# Editing an antibody Fv against a winged helix-turn-helix regulator

The target is a winged helix-turn-helix transcriptional regulator from an unclassified Chloroflexota bacterium, possibly a single domain of the full protein.

Target sequence: MKQLVLDNVAHRVWLGAEEILLTPREFAVLSYLIRYTGRLVTDTELLSVIWGSDDVIGDAALRTVIKRLRRKLGDDPKHPRYITTVWGHGYRFERQIE

Starting Fv: VH: QVQLKESGPGLVAPSQSLSITCTVSGFSLTSNEINWVRQPPEKGLEWLGMIFPMGDTDYNSALKSRLSITKDNSKSQVFLKMNSLQTDDTARYYCAMSTLEIDFQYWGQGTLVTVSA VL: NIMMTQSPSSLAVSAGEKVTMSCKSSQSVSNQYLISDYLAWYQQKPGQSPKLLIYWASTRASGVPDRFTGSGSGTDFTLTINSVQTEDLAVYYCHQSYSGHTFGGGTKLEIK

This is the structural model for those sequences.
């Protein structure tokens, strides 16, 4: 099973031996979710922390970032390994057991 | 310029409640976390709890039943309330701000609270 | 709760000497997804608030001189001061932020 590893100093991400290339915004969202693994992080919180407080079209931007992250991580939204959508509220980064 | 300043009562009688205000500037409470830490005289640091940008909280489990952290984003103020004070609650109380990647990056000067009859 | 143990509790050295101090956690303070550990070091000079020196075990905060070096991983961490200066007189605290927040008891550094 491939291991997801973030190098938070270098802003680099690995899935097993493969480096996953993220934009700065994608890295920021992923890093924040991982910081609070297991906690529900609302859309509003992510937008405020990552985009700032006055982005009125940020929901679409956040959904695009999450979609790109899932694709790059090989994460299936129907069977998420990493990022779970909590419908109507936000996202949770999952702890891997084992 | 990021700044935090604590304001509290100074002297409190045992069994009373403590209220401390952290007034912040140079950043938004909607984008940043605020933590409360205390330090008894000549002793080490103890984390009390925190408030997230959206208002949810997390507390030191040993103190949780006595603590309440709230905020007013529009006034740039975070509030610490602690009930049932005893003399061993005498400490300097700090608020500290975590940025996106860095915990406790900025600290206030702290305010001394003495619990004495 | 994760306990943090620092040693020694105090030490005294001459200016220019190398100093090391230890911080041990009762359990790992690493996130399963991160290379870096949730371990920080703070300097508290007499009468002052704590000041962040090191975060993620080994990353210096902005403006911190390169004589301060953090190292270690898992449960064992070290702060090293290469060539101590007189202004380094302080208590040094380690801090974990993996699960809640816990500080070590501190190491008091005195300059002879």
């Amino acid at each position: 099973m491939k291991q997801l590893v973030l190098d938070n100093v270098a802003h680099r991400v690995w899935l097993g031996a493969e480096e996953i290339l993220l934009t700065p915004r994608e890295f920021a969202v992923l890093s924040y979710l991982i910081r609070y693994t297991g906690r529900l992080v609302t859309d509003t919180e992510l937008l405020s922390v990552i985009w700032g407080s006055d982005d009125v079209i940020g929901d679409a931007a956040l959904r695009t970032v999450i979609k790109r992250l899932r694709r790059k991580l090989g994460d299936d939204p129907k069977h998420p390994r990493y990022i779970t959508t909590v419908w109507g509220h936000g996202y949770r980064f999952e702890r891997q057991i084992e | 310029q990021v700044q935090l300043k604590e304001s509290g009562p100074g002297l409190v009688a045992p069994s009373q409640s403590l209220s401390i205000t952290c007034t912040v500037s140079g950043f938004s409470l909607t984008s940043n976390e605020i933590n409360w830490v205390r330090q008894p005289p000549e002793k080490g640091l103890e984390w009390l709890g925190m408030i997230f940008p959206m208002g949810d909280t997390d507390y030191n489990s040993a103190l949780k039943s006595r603590l309440s952290i709230t905020k007013d984003n529009s006034k740039s103020q975070v509030f610490l309330k602690m009930n049932s004070l005893q003399t061993d609650d005498t400490a300097r109380y700090y608020c500290a701000m975590s940025t996106l990647e860095i915990d406790f990056q900025y600290w206030g000067q702290g305010t001394l609270v003495t619990v004495s009859a | 709760n994760i306990m943090m143990t620092q040693s020694p509790s105090s030490l005294a050295v001459s200016a220019g000497e190398k100093v090391t101090m230890s911080c041990k956690s009762s359990q790992s303070v690493s996130n399963q997804y991160l290379i870096s550990d949730y371990l920080a070091w703070y300097q508290q000079k007499p009468g002052q608030s704590p000041k962040l020196l090191i975060y993620w075990a080994s990353t210096r905060a902005s403006g911190v001189p390169d004589r301060f070096t953090g190292s270690g991983s898992g449960t064992d961490f070290t702060l090293t001061i290469n060539s101590v200066q007189t202004e380094d007189l302080a208590v040094y605290y380690c801090h974990q932020s993996y699960s809640g927040h816990t500080f070590g008891g501190g190491t008091k550094l005195e300059i002879k």

The site ran from the target's N-terminal strands and turn (L4 to H11), across the helix bearing Y32, I34 and R35 and the loop with Y36 and R39, to the helix bearing E45, S48 and V49. Target F93 to Q96 formed one edge. VL CDR-L1 lay along the strands, while VH faced the helices.

Every structure and outcome here came from prediction, with no binding measured. Each step was made on the incumbent, the best design so far, and compared with it. Antibody residues are labelled VH or VL and numbered sequentially along each chain.

## 1. VL N31→A and L34→I

In CDR-L1, VL N31 hydrogen-bonded to the backbone of target I34, and VL L34 lay against target L6 and I34. Changing both was predicted to be neutral, so the starting design remained the incumbent. The alanine made no steady contact, and the isoleucine met target N8 and I34. Either both edits mattered little or their effects cancelled.

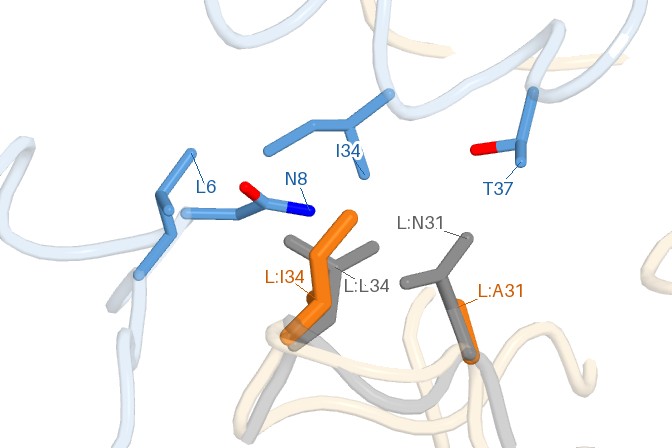
VL N31→A and L34→I near target L6, N8, I34 and T37, with old side chains gray, new ones orange and target residues blue. In every panel, a dashed line is a polar contact in that particular model; the text follows the consensus of the predictions, so the two can differ.

## 2. VL Q32→R and Y33→N

VL Q32 touched target Q96 and bonded to its backbone. VL Y33 nestled among target L4, I34, Y82, F93 and Q96, pairing its backbone with target L6. The double edit was predicted to be harmless, but was not kept. The arginine's backbone bonded to target Q3. The asparagine retained the pairing and much of the packing while bonding to the backbone of target L4, which may have offset losing the ring.

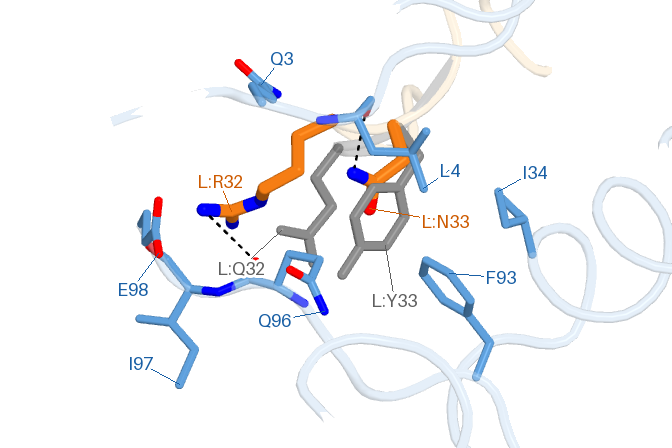
VL Q32→R and Y33→N with target Q3, L4, I34, F93 and Q96.

## 3. VH F52→V and P53→Q

In CDR-H2, VH F52 rested on target Y36 and R39, and VH P53 on target V49. With both replaced, the Fv was predicted to bind worse. The glutamine still reached target V49, but the valine lost steady contact, and hydrogen bonds from VH S31 and E33 disappeared. Valine was probably too short to stand in for the ring, though losing the rigid proline may also have counted.

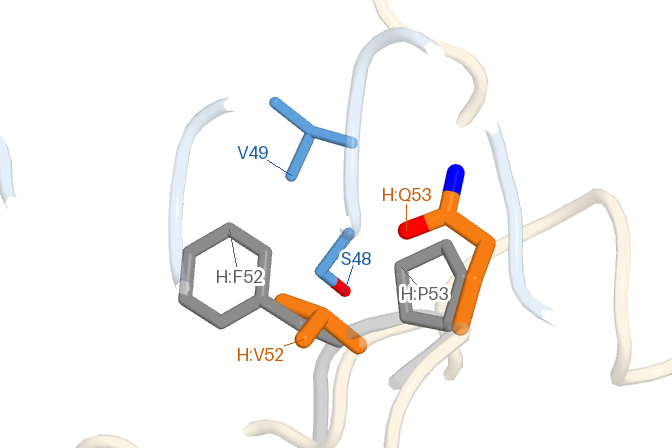
VH F52→V and P53→Q beside target S48 and V49, with the old binder laid onto the new pose.

## 4. VL N31→S

This edit shortened the side chain that bonded to the backbone of target I34. It was predicted to be beneficial and became the incumbent. The serine only grazed target I34, and across the interface VH P53 shifted from target V49 to E45. The contacts did not explain the gain.

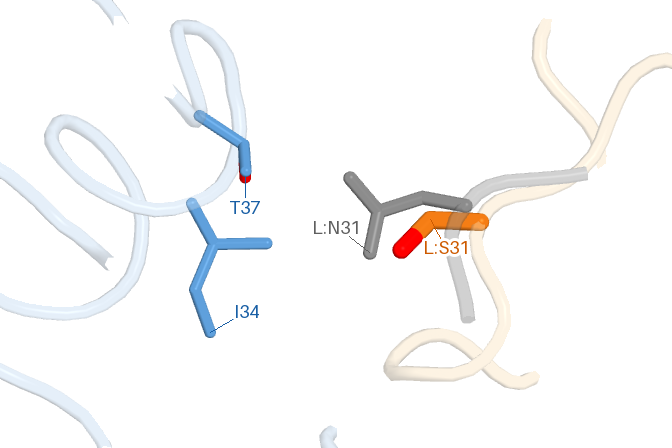
VL N31→S next to target I34 and T37.

## 5. VH F52→Y and VL Y33→A

One edit added a hydroxyl to the VH ring on target Y36 and R39. The other removed the VL ring lying among target L4, I34, F93 and Q96. Together they were predicted to destabilize the complex severely. VH Y52 kept its partners, whereas VL A33 retained only the backbone pairing and contact with target I34. Alanine probably left space that asparagine had partly filled, but this step could not apportion the loss.

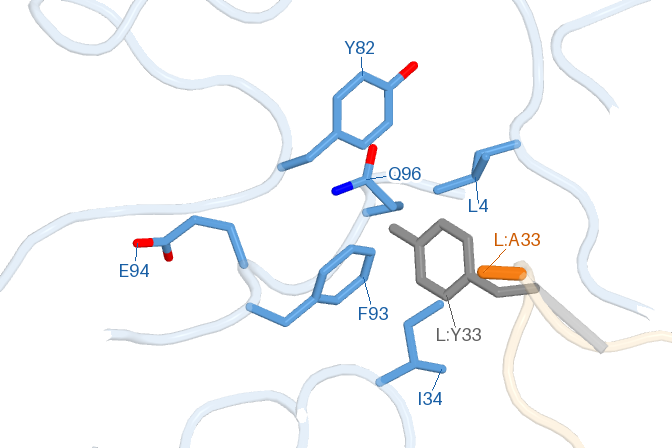
VL Y33→A amid target L4, I34, Y82, F93, E94 and Q96.

## 6. VL L34→I

In the incumbent, VL L34 touched only target L6. With isoleucine there, the Fv was predicted to bind more tightly, and the edit was carried forward. The new side chain reached target N8 and I34 as well as L6, so branching closer to the backbone may have suited this surface. The same edit had brought no net gain alongside VL N31→A, suggesting that its value depended on its neighbours.

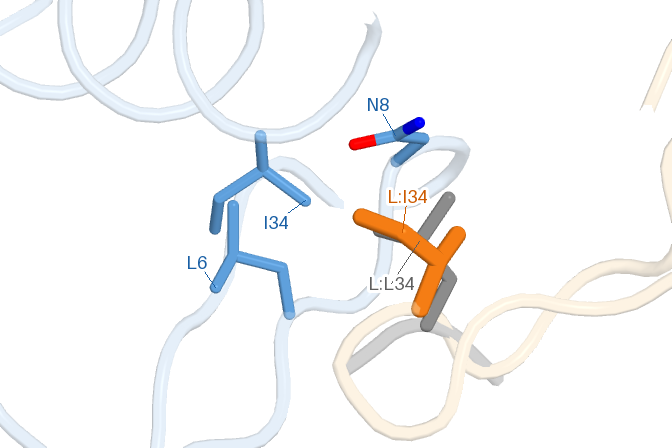
VL L34→I against target L6, N8 and I34.

## 7. VH F52→L and VL Q32→Y

VH F52 covered target Y36 and R39, while the backbone of VL Q32 now bonded to target Q3. This pair of edits was predicted to be strongly deleterious. The model could not place the Fv with confidence, so no new contacts could be read. Losing the flat VH ring was a plausible cause, but the bulkier VL residue could not be excluded.

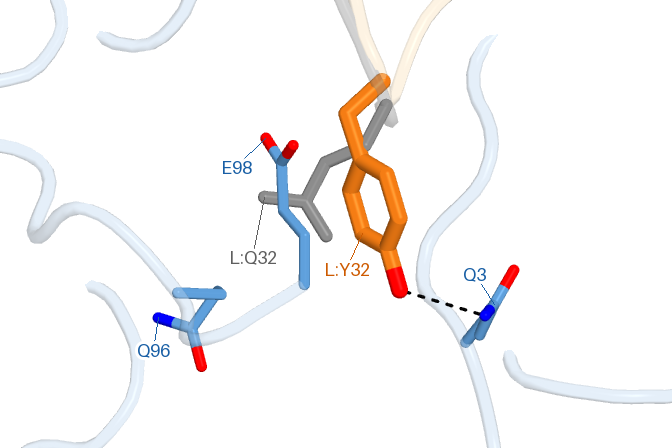
VL Q32→Y with target Q3, Q96 and E98.

## 8. VH F52→Y

Here the ring on target Y36 and R39 gained a hydroxyl, with no accompanying edit. The variant was predicted to bind more weakly, although the tyrosine kept the same partners. Its hydroxyl formed no hydrogen bond to the target and may have been crowded or partly buried without compensation. The larger loss in step 5 suggested that VL Y33→A had carried a cost of its own.

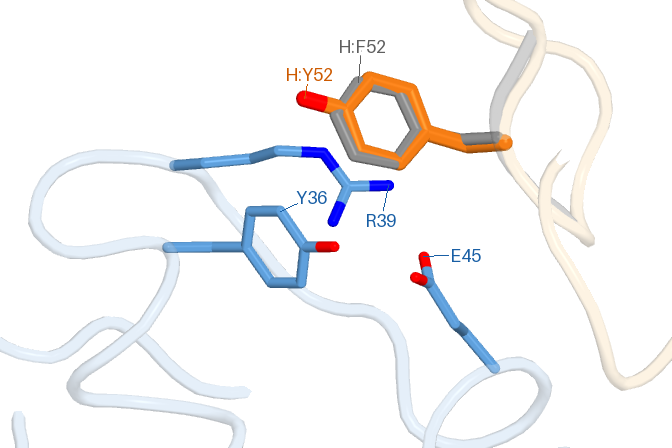
VH F52→Y near target Y36, R39 and E45.

## 9. VH T30→R

VH T30, in CDR-H1, bonded to target S48 through both backbone and side chain. Arginine was predicted to be neutral and was not adopted. Only the backbone bond survived, suggesting that the threonine hydroxyl had contributed little.

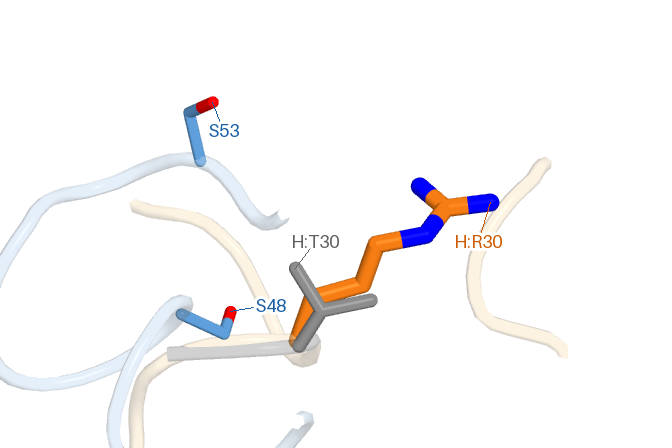
VH T30→R beside target S48 and S53.

## 10. VL Y38→F

VL Y38 leaned on target R35. Removing its hydroxyl was predicted to be harmless, and the incumbent stood. Phenylalanine held the same contact, so the ring, a good partner for arginine's flat, charged end, seemed sufficient.

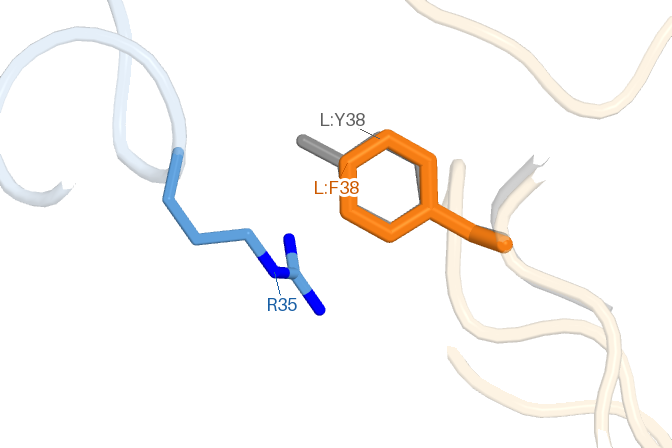
VL Y38→F against target R35.

## 11. VH M54→L and D103→F

VH M54 lay on target T44 and E45, and VH D103, in CDR-H3, formed a salt bridge with target R35. Replacing both was predicted to be harmful. The leucine kept the methionine's partners, but the phenylalanine found no steady contact. Nearby, VH I102 came onto target R35 and VH L100 left target I50. The bulky ring may have disturbed CDR-H3, although neither edit was tested alone.

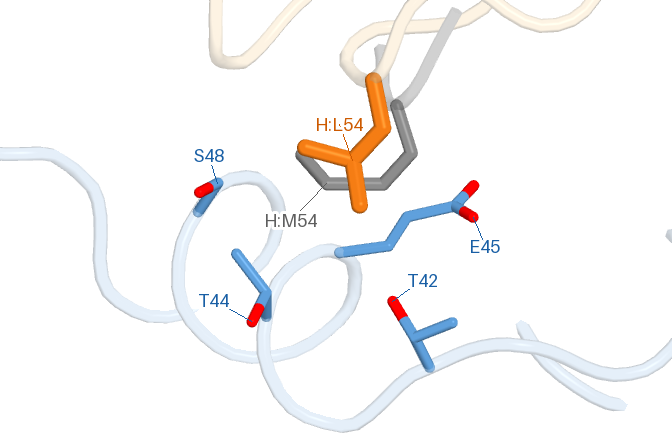
VH M54→L with target T42, T44, E45 and S48.

## 12. VH F52→Y and VL Y38→R

These edits changed the VH ring on target Y36 and R39 and the VL ring on target R35. The resulting Fv was predicted to bind worse. Both residues kept their contacts, but VL R38 put a positive charge beside target R35. Repulsion was plausible, yet VH F52→Y had been unfavorable alone and could have accounted for the result.

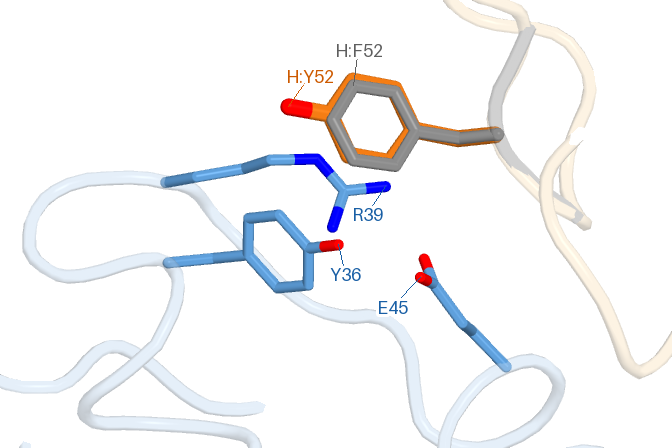
VH F52→Y alongside target Y36, R39 and E45.

## 13. VH D103→S and VL S97→L

Both old residues engaged target R35, VH D103 by its salt bridge and VL S97, in CDR-L3, through its backbone. The combination was predicted to be neutral and was set aside. The leucine preserved the backbone bond. The salt bridge vanished, while VH E101 gained hydrogen bonds to target N8 and S31. The bridge thus looked dispensable or replaceable, and an unlikely sole cause of the loss in step 11.

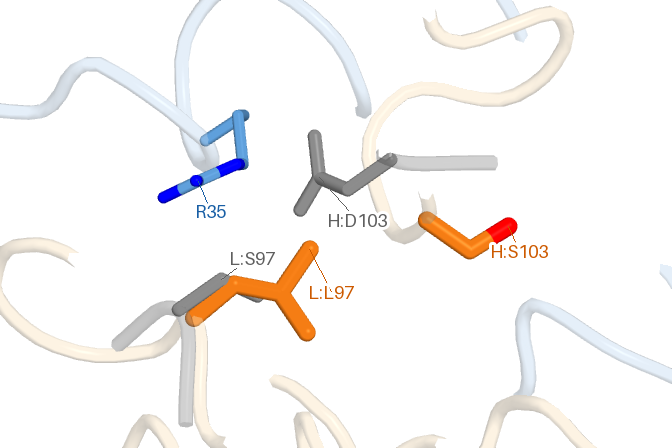
VH D103→S and VL S97→L around target R35.

## 14. VH M54→G and L100→Y

VH M54 touched target T44 and E45, while VH L100, in CDR-H3, sat on target Y32 and I50. The two edits were predicted to stabilize the complex, and this design became the incumbent. The tyrosine spread across target S31, Y32, R35, Y36 and V49, and its backbone bonded to R35. The glycine merely brushed target E45, and the VH D103 salt bridge was lost. Broader aromatic packing was an attractive explanation, but glycine could also have relieved strain in CDR-H2.

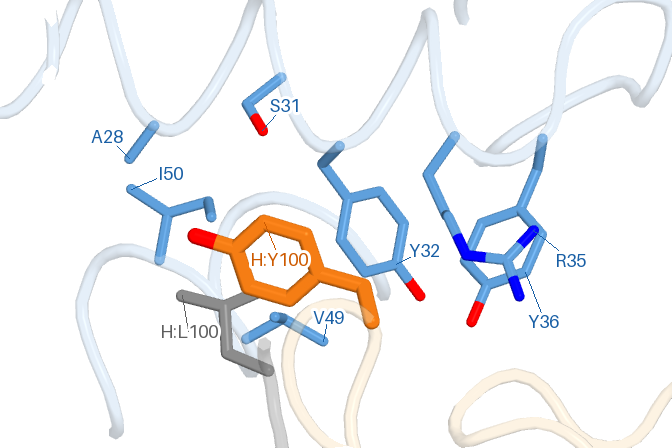
VH L100→Y among target S31, Y32, R35, Y36, V49 and I50, with the old binder laid onto the new pose.

## 15. VL S31→D

VL S31 made only glancing contact with target I34. Aspartate was predicted to be neutral, leaving the incumbent in place. It touched the target just as lightly, and its charge probably stayed exposed to solvent.

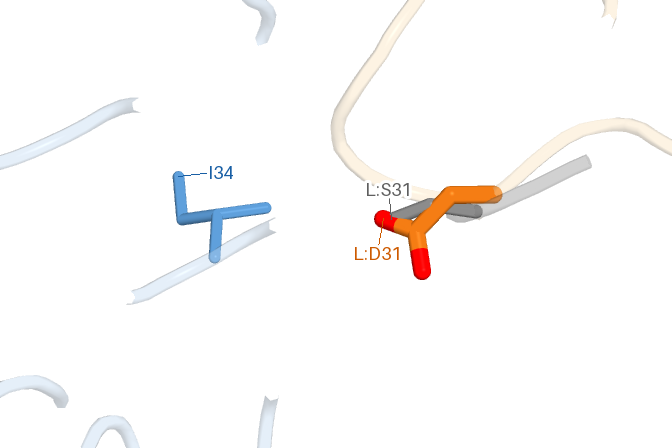
VL S31→D next to target I34.

## 16. VL I34→E

VL I34 rested against target N8 and I34. The charged replacement was predicted to be harmless, though it was not retained. Glutamate still lay on target I34 and hydrogen-bonded to target N8, as VL S36 ceased to do so. Reaching these partners may have mattered more than being hydrophobic.

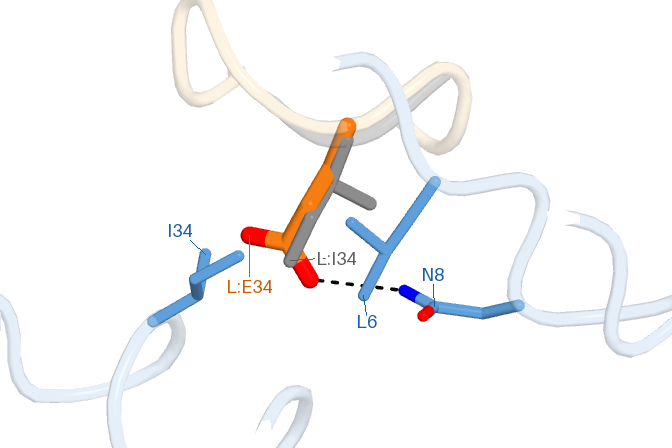
VL I34→E with target L6, N8 and I34.

## 17. VL S31→P

Proline replaced the serine that skimmed target I34. The edit was predicted to be neutral and was not kept. It made no steady target contact, and CDR-L1 apparently accommodated the backbone restraint with small shifts in neighbouring contacts.

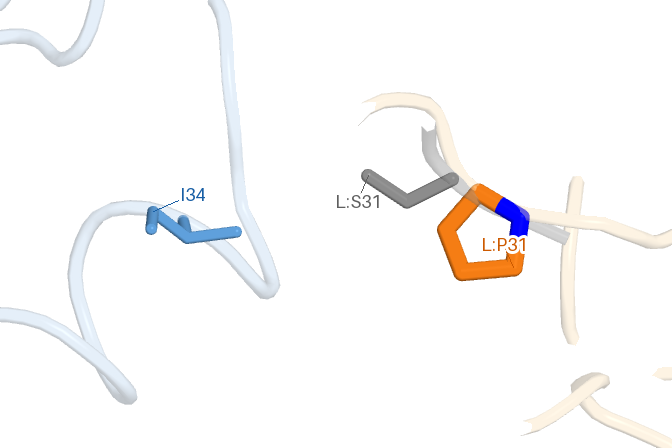
VL S31→P near target I34.

## What this target wants from a binder

The best design came from step 14 and carried VL N31→S, VL L34→I, VH M54→G and VH L100→Y. It was predicted to bind far better than the starting Fv, with a confidently modelled interface.

Final Fv: VH: QVQLKESGPGLVAPSQSLSITCTVSGFSLTSNEINWVRQPPEKGLEWLGMIFPGGDTDYNSALKSRLSITKDNSKSQVFLKMNSLQTDDTARYYCAMSTYEIDFQYWGQGTLVTVSA VL: NIMMTQSPSSLAVSAGEKVTMSCKSSQSVSSQYIISDYLAWYQQKPGQSPKLLIYWASTRASGVPDRFTGSGSGTDFTLTINSVQTEDLAVYYCHQSYSGHTFGGGTKLEIK

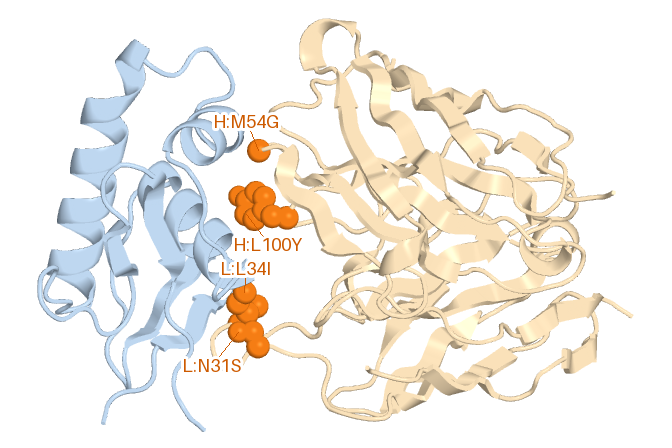
The whole final complex, with the target pale blue, the binder pale orange and side chains that differ from the start as orange spheres.

The predictions favored aromatic rings over the target's central helix and following loop. Phenylalanine at VH 52 covered target Y36 and R39, and every design that replaced it fared worse, even with tyrosine alone. Tyrosine at VH 100, introduced together with glycine at VH 54, spanned target S31 to Y36 and reached V49. At VL 38, either tyrosine or phenylalanine suited target R35.

Along the target's N-terminal strand, the favored designs paired the backbones of VL 33 and VL 35 with target L6. VL 33 did best with a side chain able to reach target L4 and F93, either tyrosine or, alongside VL Q32→R, asparagine. VL 34 favored a residue reaching target N8 and I34, whether isoleucine or glutamate. VL 31 accepted serine, aspartate or proline. VH E33 bonding to target Y36, VH D56 pairing with target R39 and VL W56 lying on target N8 and V9 also featured in the final interface, but were never edited.

The predictions argued most clearly against changing VH F52. Alanine at VL 33, phenylalanine at VH 103 and arginine at VL 38 deserved caution, though each appeared only in an unfavorable pair. Neither the VH T30 hydroxyl nor the salt bridge to target R35 seemed necessary.